# Designing a minibinder for an arginine-rich site on an RNA phosphodiesterase

One arginine near the start of the target's chain has unusually varied company. In the starting model, it meets a glutamate, an aspartate, a tyrosine and another arginine, all from the binder. The target is an RNA 2',3'-cyclic phosphodiesterase from Defluviitalea, and the binder is a three-helix miniprotein of 68 residues.

Target sequence: MEEIMRIFIAIAFNEEIKSYLEEVQNEVRSFCYKGNFSHKENFHLTLRFIGEVNPSEIINIQKAMDRVTEQITGFNLELGQMGSFERQNEHLIWIGLGGALSKLDHLYHTIQEELSKIGIPQESRPLKPHITLARRVQVKDSFEDIRTKVIVDRKLIQVDSIVLMESRRINGRLTYIPVYEKGFCGKE

Starting binder: SLAEIERRLRRDASFLEQWDEHDMADQVYAVLRSGKPSRETLRRFLANVEKYVADLAELADLFSDASQ

Modelled complex:
């Protein structure tokens, strides 16, 4: 019996950053009638969603991640501005990223290259770095009201590793489970 | 071809997941796993999915200050 896994590669955050994002999210809640707010444990930055794979494929993905980390040195990002996509009177609300964006883009393309060597097609769309706070949000007044009243500090994010995550529903709740983590070990 | 339609749907599901559109991505994966839909049904489904993805991608470009 094969157990299909739905996996992606991401940057995970430490407890300080997750707690801060939860604080920002709680401020946003006060301007909303309702929405699906991300659980604190699920805050992340997706680098590449791979999709559904068999467990036997995990080893090759781990090896590709090893090759990525041998080419990358650590770098810093920072939290950016809050943004929103509105559709049918509902909002997707996210936090952008700043800092060493050229190094983040290099990491993204290195991941794409190494995955292509094991038969996983490259994504043609550019990376749009973001951290989702909430989906299907119905705001009380406007998103611009939220954006101007909820201040997001430019917290520093040290990026020293990448994580392979499994996306699984546990009791109907989307949960992200770390499968493999690999630290950067490249040379400048 | 059927293989090409399926490839495009998987690519679109990946994009949807990057933006946490989990419900729509789940629908795409469920359709792909079922093995039942005709090529014509899959083509219509693909058209609907790709319109949604194109709309989302356009909005992401307008509001993403981190990319440009």

All structures and binding effects here are computed, not measured. Each variant is built on and compared with the parent sequence, meaning the best design so far.

## The central loop and its flanking helices

The first variant swaps binder aspartate 23 to methionine. Asp23 sits in helix 2 and forms a salt bridge with target Arg136. In our computational screen, the swap is predicted to weaken binding greatly. No reliable pose emerges, but a neutral side chain plausibly suits this positively charged patch poorly.

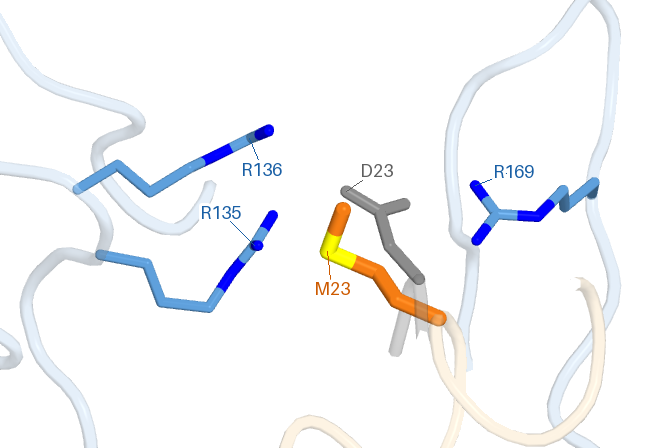
Binder aspartate 23 to methionine, overlaid on the parent pose, with the old side chain gray, the new one orange, and target Arg135, Arg136 and Arg169 blue. In every panel, a dashed line is a polar contact in that particular model; the discussion ignores those that don't recur across predictions.

Next come aspartate 20 to histidine, leucine 56 to tryptophan and leucine 59 to phenylalanine. Asp20, in the loop after helix 1, hydrogen-bonds to target Thr132. In helix 3, Leu56 rests on target Phe85, and Leu59 grazes the same strand. Affinity is estimated to be lower than the parent's. The binder's placement is uncertain, though three larger rings may be hard to accommodate.

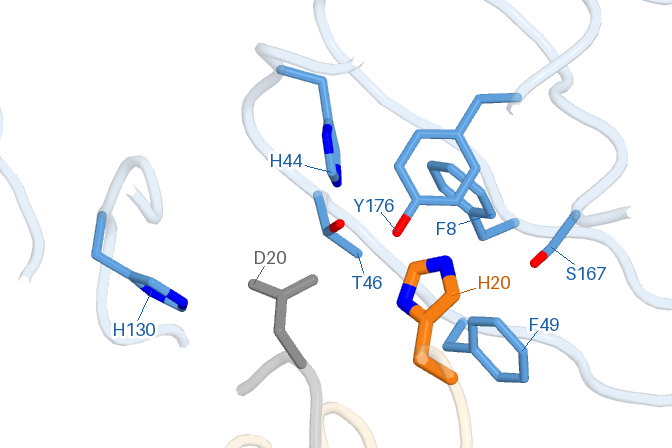
Aspartate 20 to histidine, overlaid on the parent pose near target His44, Phe49 and His130.

Another variant combines serine 14 to valine, glutamine 18 to valine and serine 67 to tyrosine. In helix 1, Ser14 hydrogen-bonds to the backbone of target Phe49, while Gln18 uses its own backbone to bond to target His130. Ser67, in the tail, has no steady partner. In simulations, this variant is predicted to bind less favorably, without a dependable pose. Valine branches close to the backbone, so two of them may unsettle the helix.

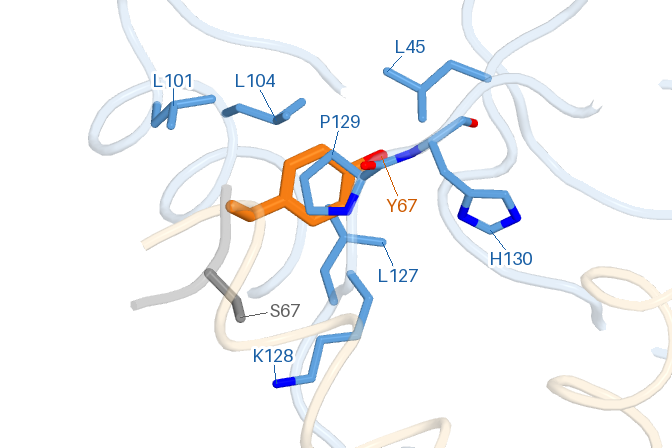
Serine 67 to tyrosine, overlaid on the parent pose near target Leu101, Lys128 and Pro129.

Aspartate 20 to asparagine arrives with glutamate 21 to lysine and aspartate 26 to tyrosine. Asp20 bonds to target Thr132, its loop neighbor Glu21 has no stable contact, and Asp26 in helix 2 bridges target Arg6 and Arg169. This variant is expected to bind much less strongly. Its geometry is unresolved, but removing three acids and adding a base likely works against so positive a surface.

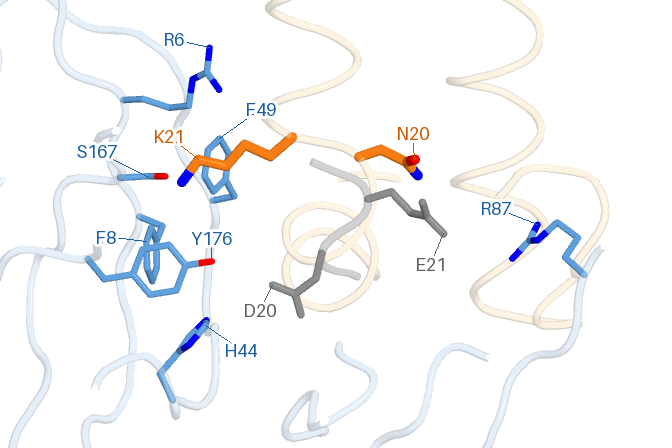
Aspartate 20 to asparagine and glutamate 21 to lysine, overlaid on the parent pose near target Arg6, Phe49 and Arg87.

The next swaps are glutamate 17 to proline, leucine 56 to tyrosine and alanine 66 to isoleucine. Glu17, in helix 1, pairs with target Arg6 and lies against Phe49. Leu56 touches target Phe85, and Ala66 in the tail has no regular contact. The screen predicts much weaker binding and cannot place the binder with confidence. Proline is a natural suspect, since it removes a charge and disrupts helices, but it is not tested alone.

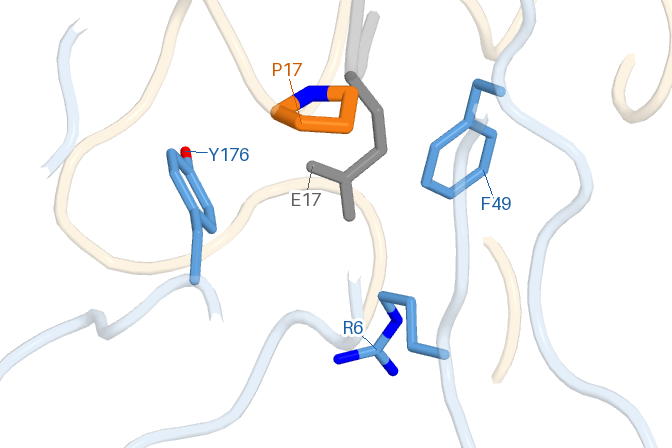
Glutamate 17 to proline beside target Arg6, Phe49 and Tyr176.

Glutamate 17 to isoleucine, aspartate 23 to glutamate and aspartate 26 to glutamine change the acids that pair with target Arg6, Arg136 and Arg169. Estimated affinity falls below the parent's. There is no trustworthy pose to inspect, but neutralizing both acidic partners of Arg6 is a plausible cause.

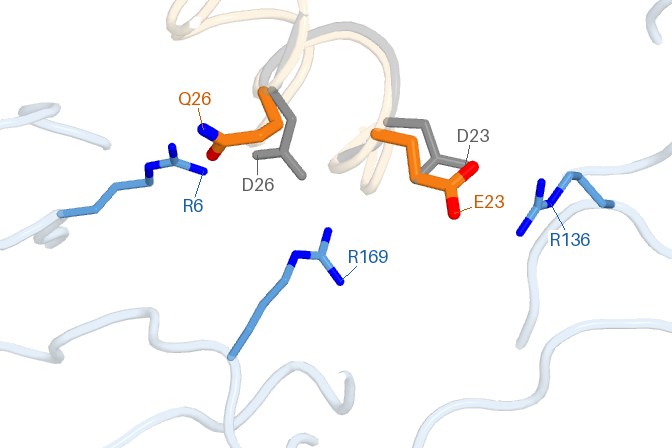
Aspartate 26 to glutamine and aspartate 23 to glutamate, overlaid on the parent pose near target Arg6, Arg136 and Arg169.

## Helices 1 and 2 and the tail

In helix 1, arginine 11 to glutamine replaces a residue lying close to another positive charge, target Arg125. In simulations, the variant is predicted to bind far more favorably, and it becomes the parent sequence. Gln11 only brushes target Gln122 and Glu123, so the gain likely comes from relieving repulsion. Elsewhere, binder Tyr29 gains contact with target Gly51 and binder Phe63 with target Lys128, while binder His22 loses its hydrogen bond to target Tyr176.

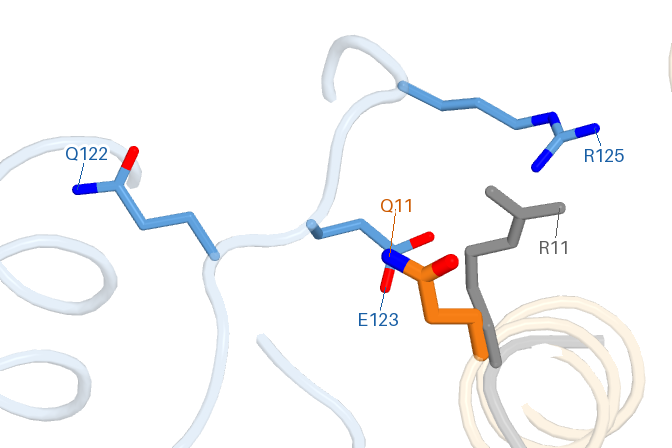
Arginine 11 to glutamine beside target Gln122, Glu123 and Arg125.

Histidine 22 to phenylalanine alters a helix 2 residue that now nestles against target Arg135 and Leu174. This variant is expected to bind much less strongly, and the model offers no convincing pose. Histidine's smaller, polar ring may suit this partly charged spot better than a purely hydrophobic one.

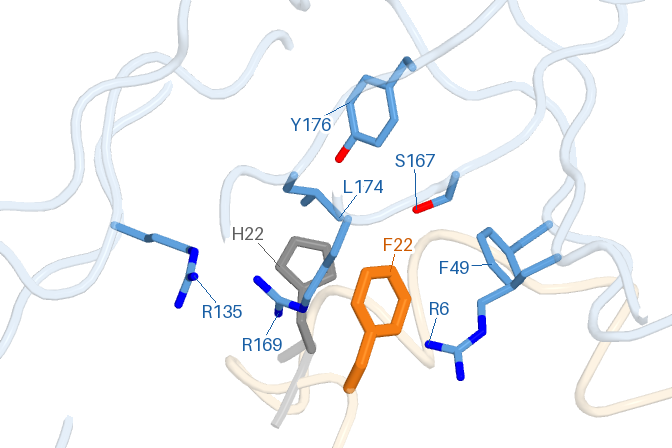
Histidine 22 to phenylalanine, overlaid on the parent pose near target Arg135, Leu174 and Tyr176.

Histidine 22 to phenylalanine then appears alongside glutamate 17 to methionine and aspartate 23 to glutamate, which alter the partners of target Arg6 and Arg136. Binding is predicted to weaken sharply. Met17 keeps contact with target Phe49 but loses the salt bridge, Phe22 touches target Arg135, Arg169 and Leu174, and Glu23 pairs with Arg135. Binder Asp12 and Asp20 gain polar contacts, while Trp19 loses its packing against target Phe85 and Lys128. Given its result alone, Phe22 could account for much of the drop.

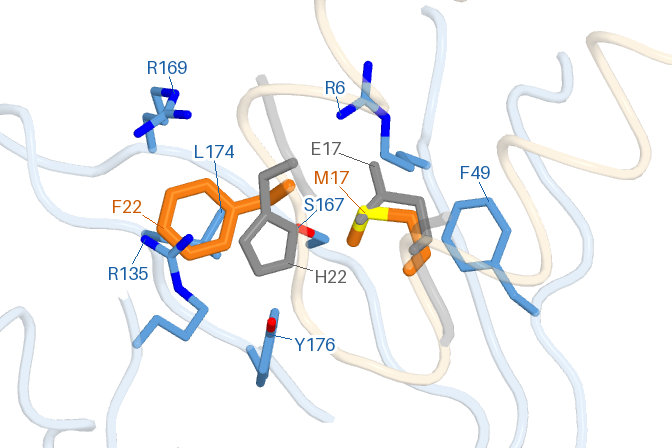
Histidine 22 to phenylalanine and glutamate 17 to methionine near target Arg6, Phe49, Arg135 and Leu174.

The following variant joins aspartate 23 to glutamate with alanine 66 to glutamine and serine 67 to alanine. Asp23 pairs with target Arg136, and neither tail residue has a lasting contact. Affinity is estimated to be higher than the parent's, so all three swaps join Gln11 in the parent sequence. The longer Glu23 pairs with target Arg135, which also gains a hydrogen bond from the backbone of binder Asp20. Gln66 skims the target strands around Met82 and Trp94, and Ala67 stays free. The arrangement around Arg135 is an appealing explanation, but the tail may contribute too.

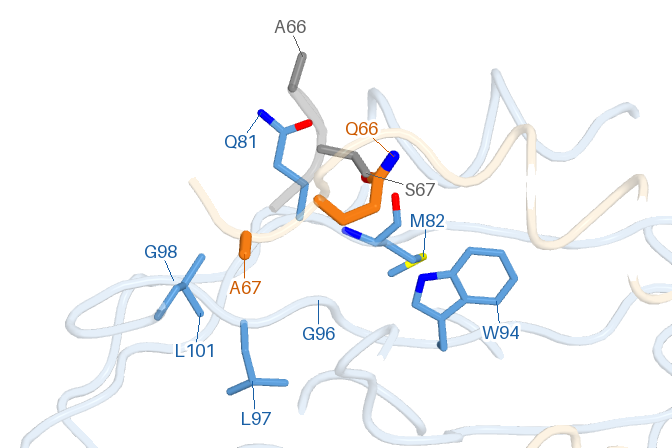
Alanine 66 to glutamine and serine 67 to alanine, with the old binder overlaid on the new pose near target Met82, Trp94 and Leu97.

## Around the end of helix 1

Glutamine 18 to valine, aspartate 20 to alanine and histidine 22 to phenylalanine are now tried together. Gln18 bonds to target His130, Asp20 contacts target Leu92, Thr132 and Arg135, and His22 leans on target Arg135 and Leu174. The simulated variant is predicted to bind far less favorably. With no settled pose, the contacts cannot apportion the loss.

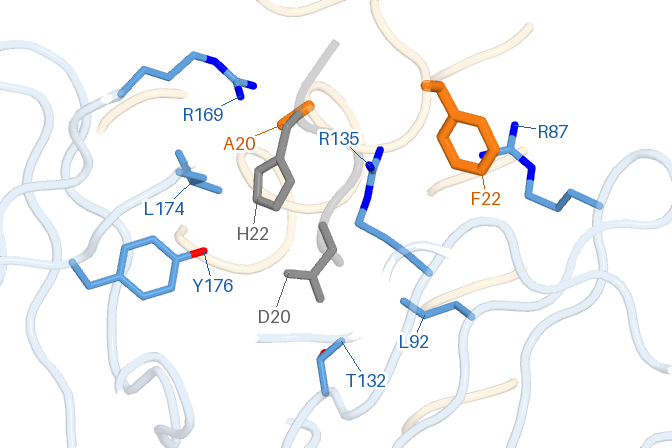
Aspartate 20 to alanine and histidine 22 to phenylalanine, overlaid on the parent pose near target Thr132, Arg135 and Leu174.

Glutamine 18 to valine, taken alone, changes the residue whose backbone bonds to target His130. The variant is expected to bind much less strongly, and its position is unclear. A backbone bond need not depend on the side chain, so the contacts do not explain this. Valine's branching may distort the end of the helix.

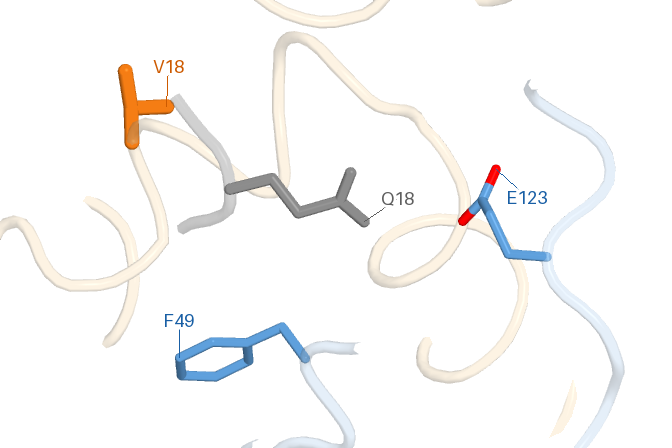
Glutamine 18 to valine, overlaid on the parent pose near target Phe49 and Glu123.

Aspartate 20 to alanine, also alone, shortens the loop residue that meets target Leu92, Thr132 and Arg135. The screen predicts a large loss of binding. Ala20 still touches Thr132, but the hydrogen bonds to Thr132 and Arg135 disappear, as does the Leu92 contact. Binder Glu21 and Leu59 also let go of target Arg87, although binder Asp61 gains a salt bridge to target Lys128. Aspartate's polar side chain likely helps hold the loop in place.

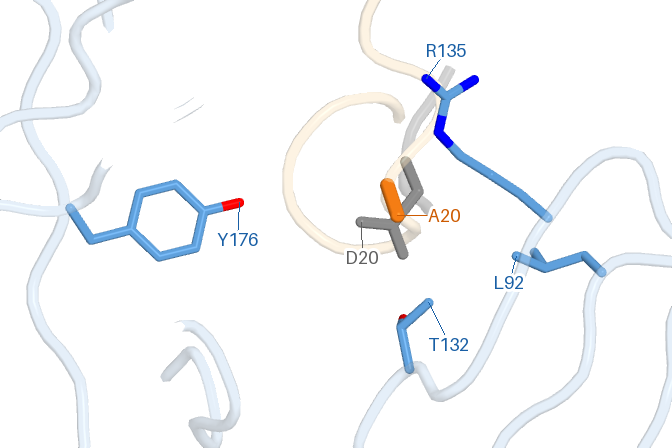
Aspartate 20 to alanine beside target Leu92, Thr132 and Arg135.

Serine 14 to alanine removes the hydroxyl from a residue that touches target Phe49 and bonds to its backbone. Estimated affinity is close to that of the parent, which is retained. Ala14 keeps the packing without the hydrogen bond, and binder Gln68 picks up contact with target Leu101. The bond apparently adds little, perhaps because water can replace it.

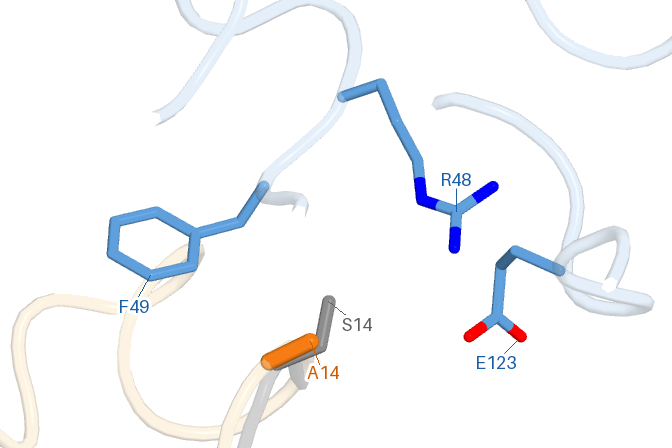
Serine 14 to alanine beside target Arg48, Phe49 and Glu123.

Histidine 22 to phenylalanine is next made singly in the parent carrying Glu23, where His22 still lies against target Arg135 and Leu174. In simulations, the variant is predicted to bind far less favorably and finds no reliable pose. The apparent preference for histidine holds with either acid at position 23.

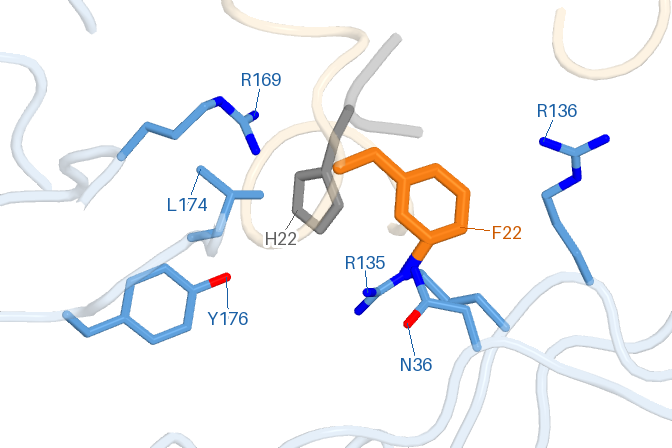
Histidine 22 to phenylalanine near target Arg135, Arg169, Leu174 and Tyr176.

## Against the target's two phenylalanines

Serine 14 to alanine is combined with glutamate 17 to methionine and leucine 59 to aspartate. Ser14 and Glu17 both touch target Phe49, Glu17 pairs with target Arg6, and Leu59 now rests on target Phe85 and Arg87. The variant is expected to bind less strongly. Ala14 and Met17 stay against Phe49 without their predecessors' polar bonds. Asp59 keeps the Phe85 contact and pairs with Arg87, but binder Glu21 loses its own bridge to that arginine. Amid other small shifts, one salt bridge may simply replace another while the link from position 17 to Arg6 is lost.

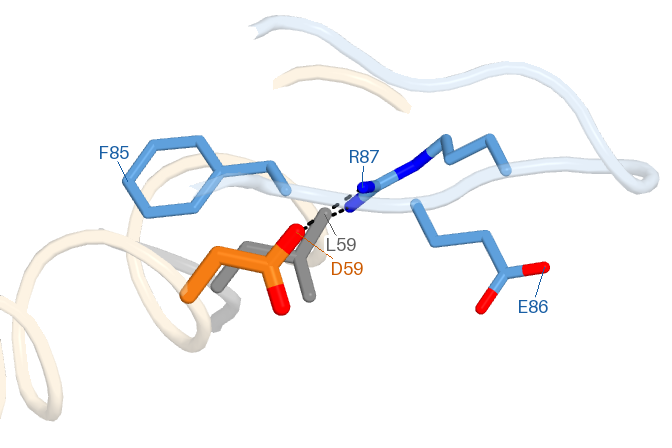
Leucine 59 to aspartate beside target Phe85, Glu86 and Arg87.

Glutamate 17 to tyrosine puts an aromatic ring where the acid meets target Arg6 and Phe49. Our screen predicts weaker binding. Tyr17 lies against Phe49 but cannot form the salt bridge. Binder Ser14 and Tyr29 gain contacts, while Asp20 and His22 lose some packing. As with methionine, contact with Phe49 seems not to make up for the missing charge.

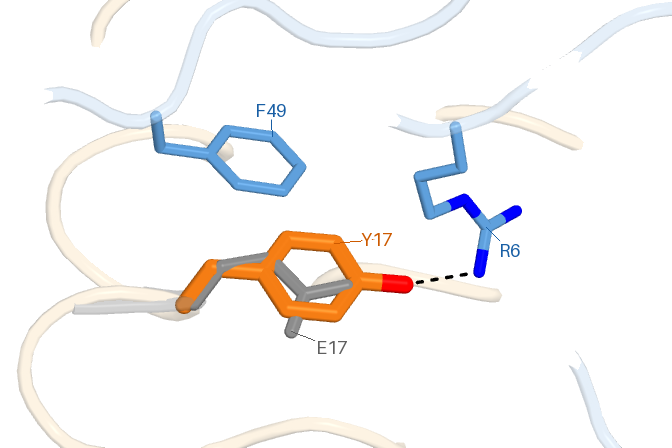
Glutamate 17 to tyrosine beside target Arg6 and Phe49.

## The whole interface

The best design carries arginine 11 to glutamine, aspartate 23 to glutamate, alanine 66 to glutamine and serine 67 to alanine. It is predicted to bind far better than the starting binder, with a confidently modelled interface.

Final binder: SLAEIERRLRQDASFLEQWDEHEMADQVYAVLRSGKPSRETLRRFLANVEKYVADLAELADLFSDQAQ

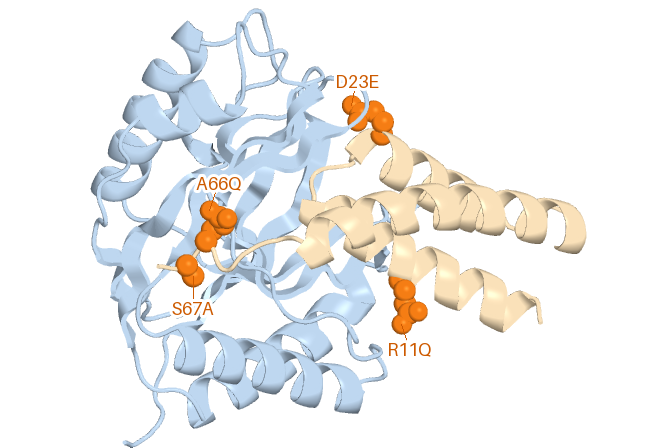
The final complex, with the target pale blue, the binder pale orange and the side chains that differ from the start as orange spheres.

The predictions favor a binder that answers the target's arginines with acids: Glu17 for Arg6, Glu21 for Arg87, Glu23 for Arg135, and Asp26 for Arg6 and Arg169. At binder position 11, near target Arg125, they prefer neutral glutamine to arginine. They also favor keeping the binder's polar Gln18, Asp20 and His22, where each single swap tried is very costly.

Around this center, binder Trp19, Leu56 and Leu59 cover target Phe85, Tyr29 lies against target Arg6, and Phe63 meets target Trp94, though no single swap tests these contacts. Position 14 accepts either serine or alanine. The changes to avoid, by these predictions, are neutralizing the acids at 17, 20 or 23, putting valine at 18 or phenylalanine at 22, and placing a positive charge next to target Arg125.